# Substitutions in a minibinder against an AbiEi antitoxin

The target is the AbiEi antitoxin from Coriobacteriia, a transcriptional regulator of a type IV toxin-antitoxin system.

Target sequence: MTKYEDIFDIAADNHGLITSVQAREAGITNNELVQYAKRGRVTKVGHGLYQLTQWIPEQNDAYAWAVMSVGPSAVLYGESVIAMLGLAPTNPTRTFVATPRRCRRALPESLKVEWVNGIEPGAIYDGIPCQSAYDAILACKGKMLPERLLTAAETARKQGFISKQEFRSLKKELEGADASKTAE

Starting binder sequence: SREKRRRMIKKTFKQQNELMKQGDPIWFETVKNLYKYAKKKGLEDDFEKYLSEHPKLAREFYRKAS

A model of the two together, with the target as the first chain:
Amino acid sequence: MTKYEDIFDIAADNHGLITSVQAREAGITNNELVQYAKRGRVTKVGHGLYQLTQWIPEQNDAYAWAVMSVGPSAVLYGESVIAMLGLAPTNPTRTFVATPRRCRRALPESLKVEWVNGIEPGAIYDGIPCQSAYDAILACKGKMLPERLLTAAETARKQGFISKQEFRSLKKELEGADASKTAE
Amino acid sequence: SREKRRRMIKKTFKQQNELMKQGDPIWFETVKNLYKYAKKKGLEDDFEKYLSEHPKLAREFYRKAS
């Protein structure tokens, strides 16, 4: 049980999740992970991704799962950051993840993954690497209604995710996008 | 964060109490692993506090651990 203790220690701090890579770095082979899964101690929830079987669902687990499914350099981005932070009403059918590395592996249909050269996390929220609220709102320019994005920016300001100066800058950027739409 | 770990410990006891009521023996191993985790993270006092909120679970855990 010493190795399961190590799995629990890693996963308990990480939405109940552990990757095969994390396990291997801790001295746990892939065959051992498969055996723990057969014994019902962990559940395979993706390619090289396991969750403690008895993990109690928490808010944001799905976002943690999405980012970890894509890779160690992935970040939650765009509309999914707006949703996770509760900045505006939004109901995306897929979870939006960005990565600086092209992912050629087949990924679940519930994920919308984009390659973004040089992307890095602007924040970590609930242990989840993500864009800053500022950048996430800008990333939705032309993809969400401008009114919805202005609501998100105002909420982000009120909740302290962006400054009053950043709000003014963001509002200007969002209103500029509206003006350019007349060139249809 | 330390607060997120405390919440996880607290919620785990609620779950394991229900599993104990259902007769699922996995609860004891889970509470043992949670104890070892709490010791490693300096949260032993929180572990004991939250376990005491479930008196039947606490009695069964200490009985089996002896």

All structures and outcomes here come from computation, and none has been measured in an experiment.

Variant 1. Q: Which way does predicted affinity move with Leu34 to Lys and Tyr37 to Phe, both in the binder's second helix? A: Downward; affinity likely drops. The pair puts a charge in place of a hydrophobic side chain and removes an aromatic ring's hydroxyl. Neither this variant nor the starting design has a reliable placement on the target, so contacts cannot explain the drop. The starting design remains the baseline.

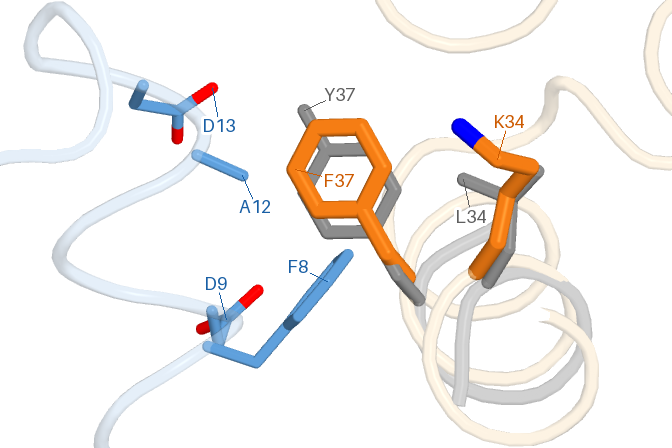
Binder substitutions Leu34 to Lys and Tyr37 to Phe, with old side chains in gray, new ones in orange, and target Phe8, Asp9, Ala12 and Asp13 in blue. Here and below, any dashes link polar atoms that lie close in one sampled model; the text goes by what most predictions agree on, which may be fewer bonds.

Variant 2. Q: Is Thr30 to Gln, in the second helix, predicted to strengthen or weaken binding? A: It is predicted to weaken it. Glutamine is polar like threonine, but longer and more flexible. The binder's position is uncertain with either residue, which leaves the cause open, and Thr30 stays.

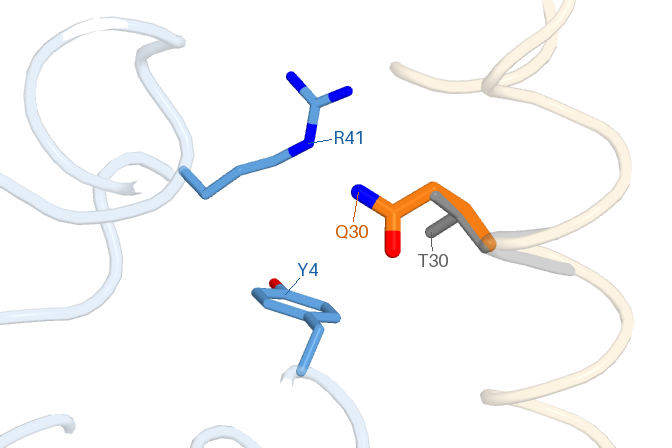
Binder Thr30 to Gln with target Tyr4 and Arg41, the old binder laid onto the new pose.

Variant 3. Q: Up, down or flat: predicted binding after Lys4 to Asn, in the binder's first helix? A: Down. A long, positively charged side chain becomes a short, neutral amide. There is no dependable bound structure to tie that change to a target residue. The baseline keeps Lys4.

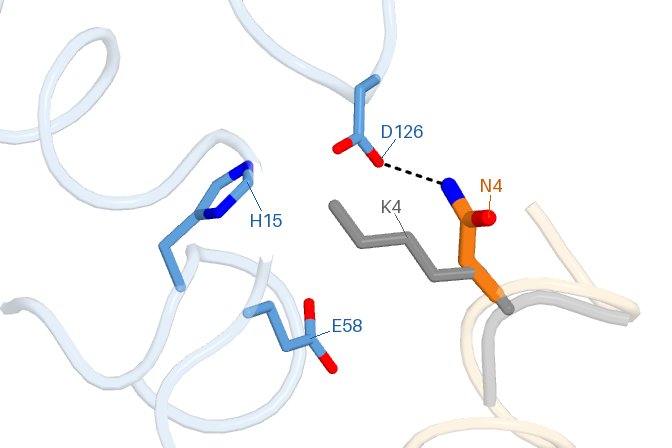
Binder Lys4 to Asn, shown with target His15, Glu58 and Asp126.

Variant 4. Q: Going by the predictions, would I regret ordering Arg5 to Tyr, in the first helix? A: Probably; modelled binding gets worse. This substitution trades a positive charge for an aromatic ring. How the binder sits remains unresolved, so no particular contact accounts for the result, and Arg5 is retained.

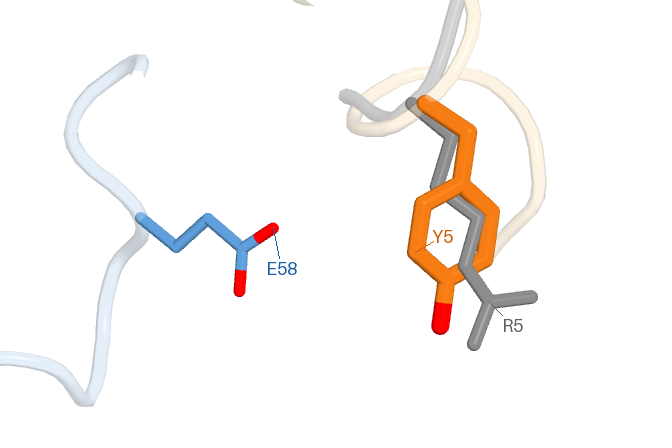
Binder Arg5 to Tyr with target Glu58, the old binder superimposed on the new pose.

Variant 5. Q: In which direction does Lys40 to Phe, in the second helix, shift computed affinity? A: Downward; affinity likely falls. A flexible, charged side chain gives way to a bulky hydrophobic one, but neither version docks convincingly enough to show why that hurts. The baseline is unchanged.

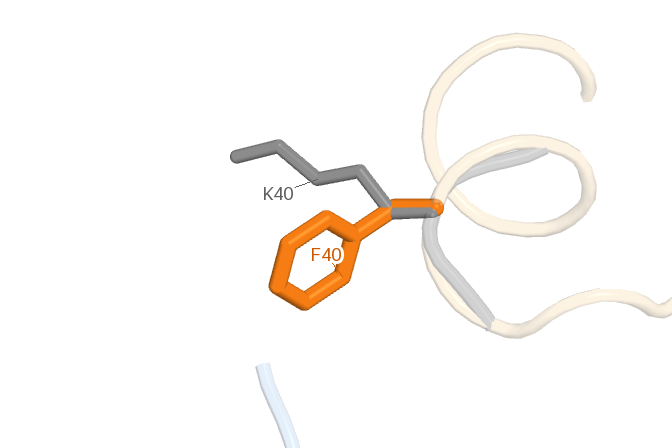
Binder Lys40 to Phe, with the old binder laid onto the new pose and no target residue near enough to draw.

Variant 6. Q: Should we expect Arg5 to His plus Gln15 to Ala, both in the first helix, to strengthen or weaken binding? A: The prediction is weaker binding. Histidine is shorter than arginine and mostly neutral, while alanine lacks glutamine's hydrogen-bonding amide. The placement is again uncertain, and the effects of the two substitutions cannot be separated. Neither is kept.

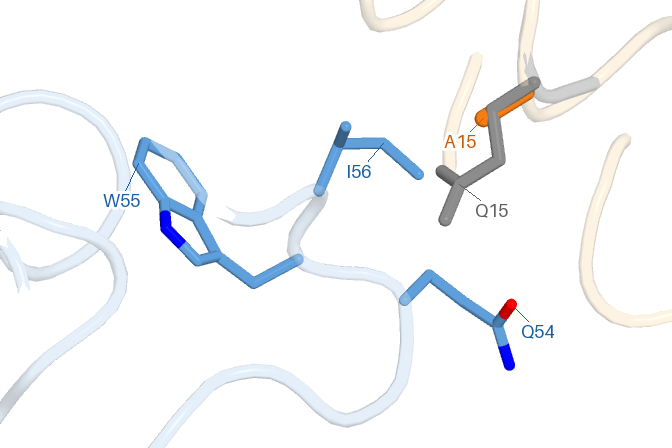
Binder Gln15 to Ala, shown with target Gln54, Trp55 and Ile56.

Variant 7. Q: Up, down or flat: modelled binding after Gln16 to Asn in the first helix and Tyr37 to Ile in the second? A: Down. One substitution shortens an amide side chain, and the other replaces an aromatic ring with a branched aliphatic group. There are no trustworthy contacts to compare, and the starting design is still the baseline.

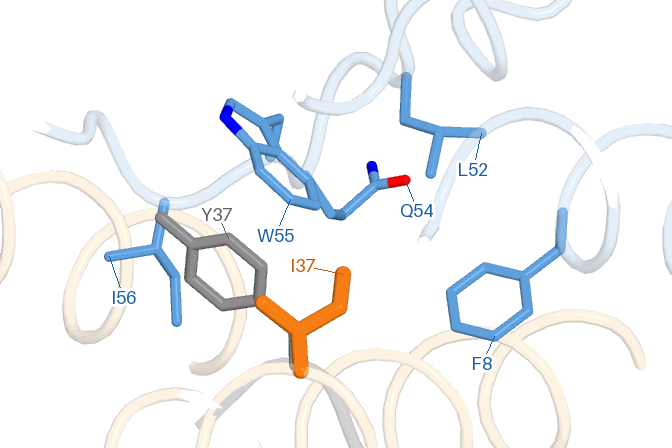
Binder Tyr37 to Ile with target Phe8, Leu52, Gln54, Trp55 and Ile56, the old binder overlaid on the new pose.

Variant 8. Q: Is Lys41 to Arg, in the second helix, an order I would expect to regret? A: No, it improves predicted binding by a large margin. The binder goes from an uncertain placement to a well-defined one, in which its Arg41 forms salt bridges with target Asp9 and Asp13 and a hydrogen bond to the backbone of Asp9. Lysine carries the same charge, so the gain probably comes from geometry. Arginine's broad guanidinium group donates hydrogen bonds in several directions, which suits two carboxylates one helical turn apart. This variant becomes the baseline.

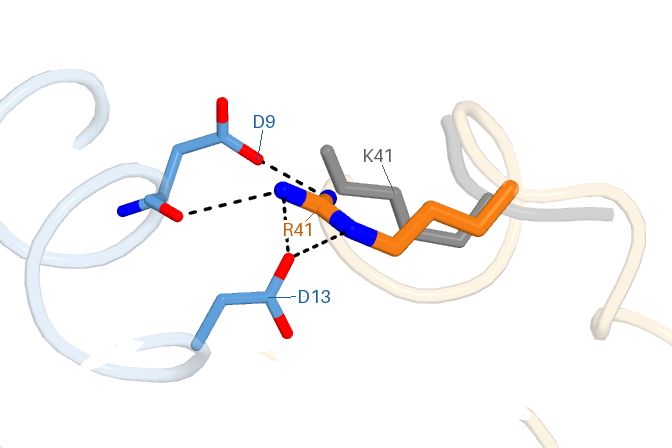
Binder Lys41 to Arg, shown with target Asp9 and Asp13.

Variant 9. Q: Which way does Ile26 to Tyr, in the second helix, shift predicted affinity? A: Upward; affinity likely rises. Ile26 rests against two target loop residues, Gln54 and the target's own Arg41. Tyr26 keeps only the arginine contact, and a hydrogen bond from binder Thr30 to target Gln54 also disappears. An aromatic ring can lie favorably against an arginine side chain, which may outweigh those losses, though the contacts alone do not establish it. Tyr26 joins the baseline.

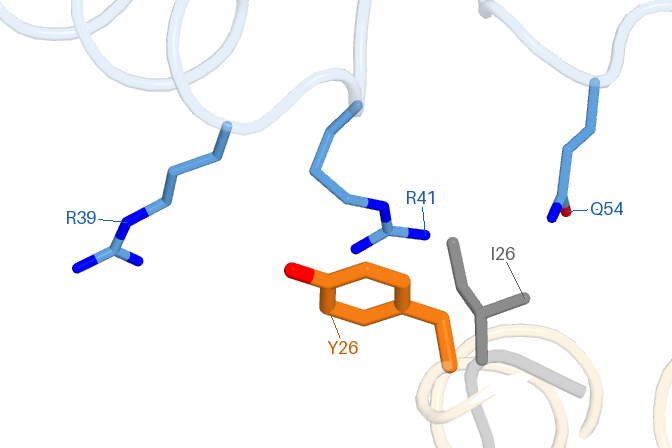
Binder Ile26 to Tyr, shown with target Arg39, Arg41 and Gln54.

Variant 10. Q: Is Arg5 to His, on its own in the first helix, predicted to strengthen or weaken binding? A: It is predicted to weaken it greatly. In the baseline, binder Arg5 forms a salt bridge with target Asp13. With histidine there, the binder no longer has a reliable placement at all. Histidine probably lacks the reach and charge to serve that aspartate, a reading consistent with the earlier variants that removed this arginine. Arg5 stays.

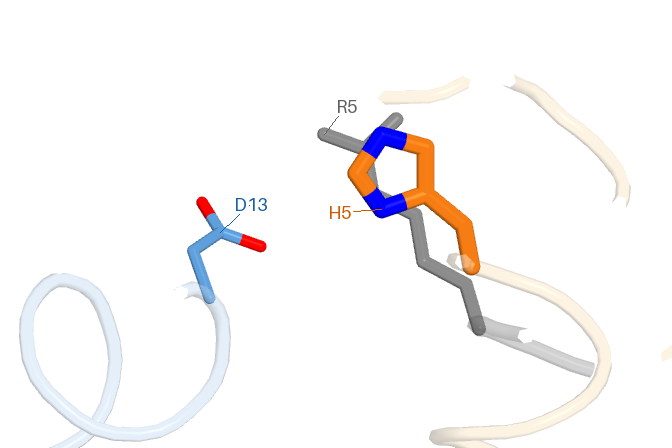
Binder Arg5 to His, shown with target Asp13.

Variant 11. Q: Up, down or flat: computed binding after Lys4 to Phe in the first helix and Tyr26 to Thr in the second? A: Down. Lys4's salt bridge with target Asp126 is replaced by packing of Phe4 against target Asp13, His15, Trp55, Glu58 and Asp126. Thr26 gives up the tyrosine's contact with target Arg41 and only grazes target Gln54. Elsewhere, binder Arg7 gains salt bridges with target Glu58 and Asp126, and binder Met8 meets target Ala12, but these additions do not rescue the variant. The cost may lie in putting a hydrophobic ring among carboxylates, in losing the tyrosine, or in both. The baseline keeps Lys4 and Tyr26.

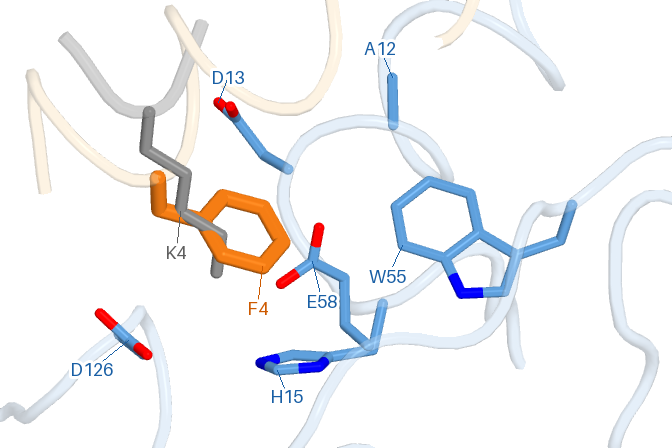
Binder Lys4 to Phe, shown with target Ala12, Asp13, His15, Trp55, Glu58 and Asp126.

Variant 12. Q: Would the predictions make me regret ordering Gln15 to Lys with Gln16 to His, in the first helix? A: Probably; predicted binding gets much worse. Gln15 hydrogen-bonds to the backbone of target Gln54 and leans on target Ile56, whereas Lys15 keeps only the Ile56 contact. His16 preserves the hydrogen bond that Gln16 makes to target Gln54 and adds packing there. The lost backbone bond is a plausible cause, since it could help fix the helix against this loop, but the histidine may share the blame. Both glutamines stay.

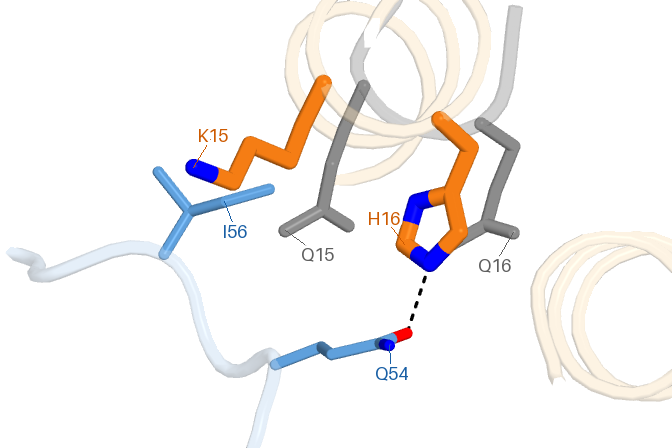
Binder Gln15 to Lys and Gln16 to His, shown with target Gln54 and Ile56.

Variant 13. Q: In which direction do Lys32 to Met and Asn33 to Ala, in the second helix, move modelled affinity? A: Upward; affinity likely rises. Lys32 has no consistent target contact, and Met32 only brushes target Glu5. Asn33 sits against target Glu5 and Phe8, and Ala33 keeps both while adding target Tyr4. Nearby, binder Glu29 now meets target Tyr4, binder Thr30 hydrogen-bonds to target Arg41, and binder Lys36 touches target Met1. A small, helix-favoring alanine may let the two helices settle together, although its share cannot be separated from the methionine's. Both substitutions enter the baseline.

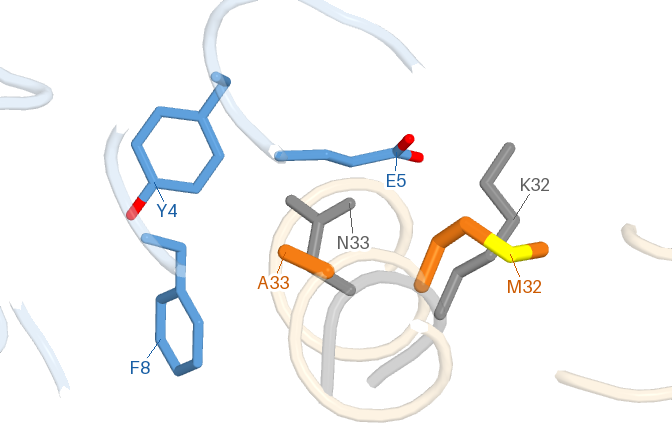
Binder Lys32 to Met and Asn33 to Ala, shown with target Tyr4, Glu5 and Phe8.

Variant 14. Q: Is Ala33 to Lys, in the second helix, expected to strengthen or weaken binding? A: It is expected to weaken it sharply. Lys33 still lies against target Phe8 and finds a hydrogen bond to target Tyr36, but it loses alanine's contacts with target Tyr4 and Glu5. The packing of binder Glu29 against target Tyr4 goes too, as does that of binder Lys36 against target Met1. Taken together, asparagine, alanine and lysine suggest a tight spot where a long, charged side chain disturbs its neighbors' fit. Ala33 is retained.

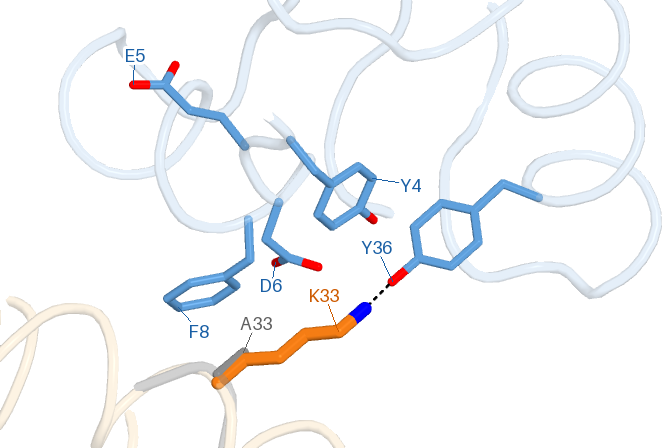
Binder Ala33 to Lys, shown with target Tyr4, Glu5, Asp6, Phe8 and Tyr36.

Variant 15. Q: Up, down or flat: predicted binding after Met32 to His, in the second helix? A: Flat. His32 turns methionine's glancing contact with target Glu5 into a hydrogen bond, while binder Lys36 loses its salt bridge to the same glutamate. One polar interaction may simply offset the other. The baseline keeps Met32.

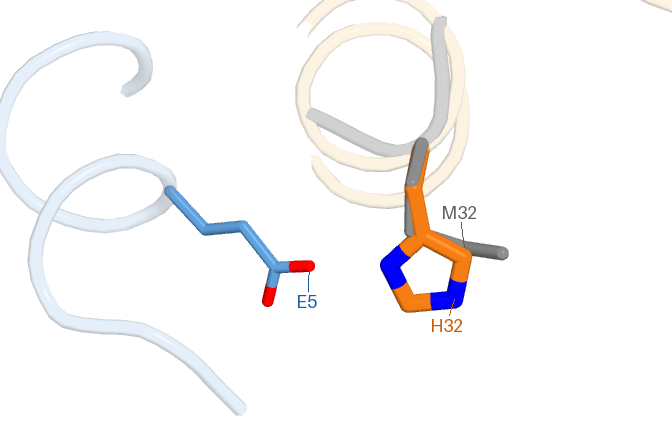
Binder Met32 to His, shown with target Glu5.

Variant 16. Q: On predicted binding, would I regret ordering Lys36 to Gln, in the second helix? A: Not really; predicted binding is about the same. Gln36 packs against target Met1 and Glu5 as the lysine does, but cannot form its salt bridge with Glu5. That bridge seems to contribute little on balance, perhaps because water competes well for both charges. Lys36 stays in the baseline.

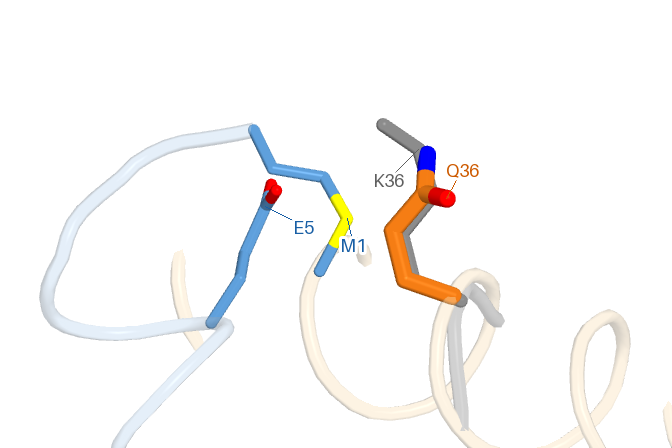
Binder Lys36 to Gln, shown with target Met1 and Glu5.

Variant 17. Q: Which way does computed affinity shift with Asp24 to Glu, in the loop between the binder's first two helices? A: Neither way; affinity is likely about the same. Asp24 scarcely reaches target Gln54, while the longer Glu24 hydrogen-bonds to it. Binder Leu19, however, loses its packing against that glutamine, so the gain and loss may cancel. Asp24 is kept.

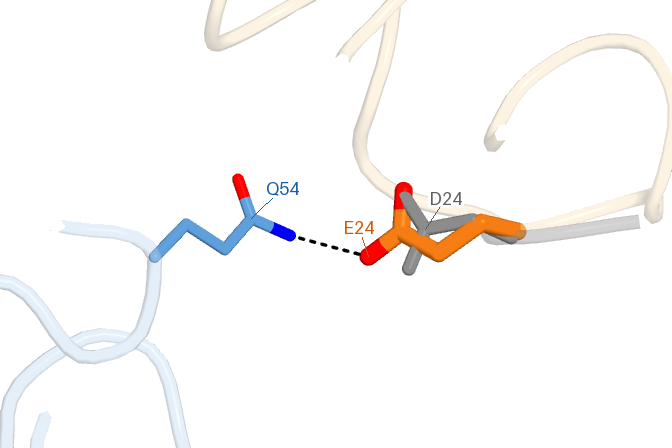
Binder Asp24 to Glu, shown with target Gln54.

The best design overall is variant 13, which carries Ile26 to Tyr, Lys32 to Met, Asn33 to Ala and Lys41 to Arg. Its predicted binding is far better than that of the starting design, and its interface is modelled with confidence.

Final binder sequence: SREKRRRMIKKTFKQQNELMKQGDPYWFETVMALYKYAKKRGLEDDFEKYLSEHPKLAREFYRKAS

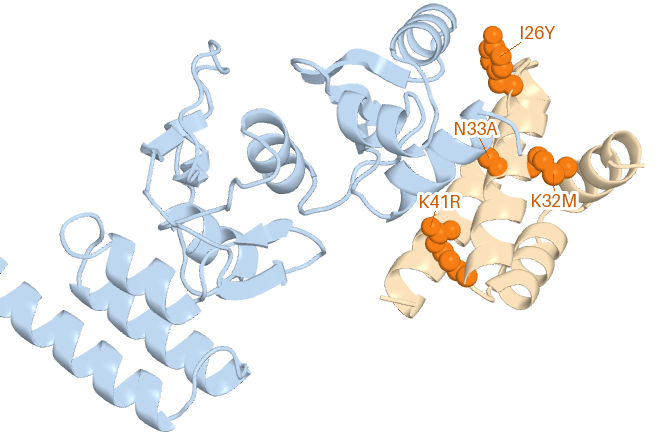
The whole final complex, with the target in pale blue, the binder in pale orange, and side chains that differ from the start as orange spheres.

Against this target, the predictions most clearly favor arginine facing the acidic pair Asp9 and Asp13. Binder Arg41 engages both and does far better than lysine, while binder Arg5 pairs with Asp13 and is poorly replaced by histidine. Two binder lysines extend this charge matching, Lys40 to target Asp9 and Lys4 to target Glu58 and Asp126.

Along the binder's second helix, the predictions favor a small residue at position 33, against target Tyr4, Glu5 and Phe8, and tyrosine at position 26, against target Arg41. Binder Glu29 and Thr30 give that arginine polar partners. Binder Leu34 and Tyr37 cover target Phe8, with the tyrosine also hydrogen-bonding to target Asp13, though neither position is tested alone. On the first helix, the favored glutamines at 15 and 16 hydrogen-bond to target Gln54, while binder Met8, Lys11 and Leu19 pack along the target loop from Gln54 to Ile56.

Binder positions 24, 32 and 36 tolerate the substitutions tried, and an extra hydrogen bond at 24 or 32 brings no predicted gain when a neighbor loses a contact. The predictions argue against removing the arginines, placing a long, charged residue at 33, or replacing the glutamine pair with lysine and histidine. They also caution against judging a design by added contacts alone, without weighing the ones it gives up.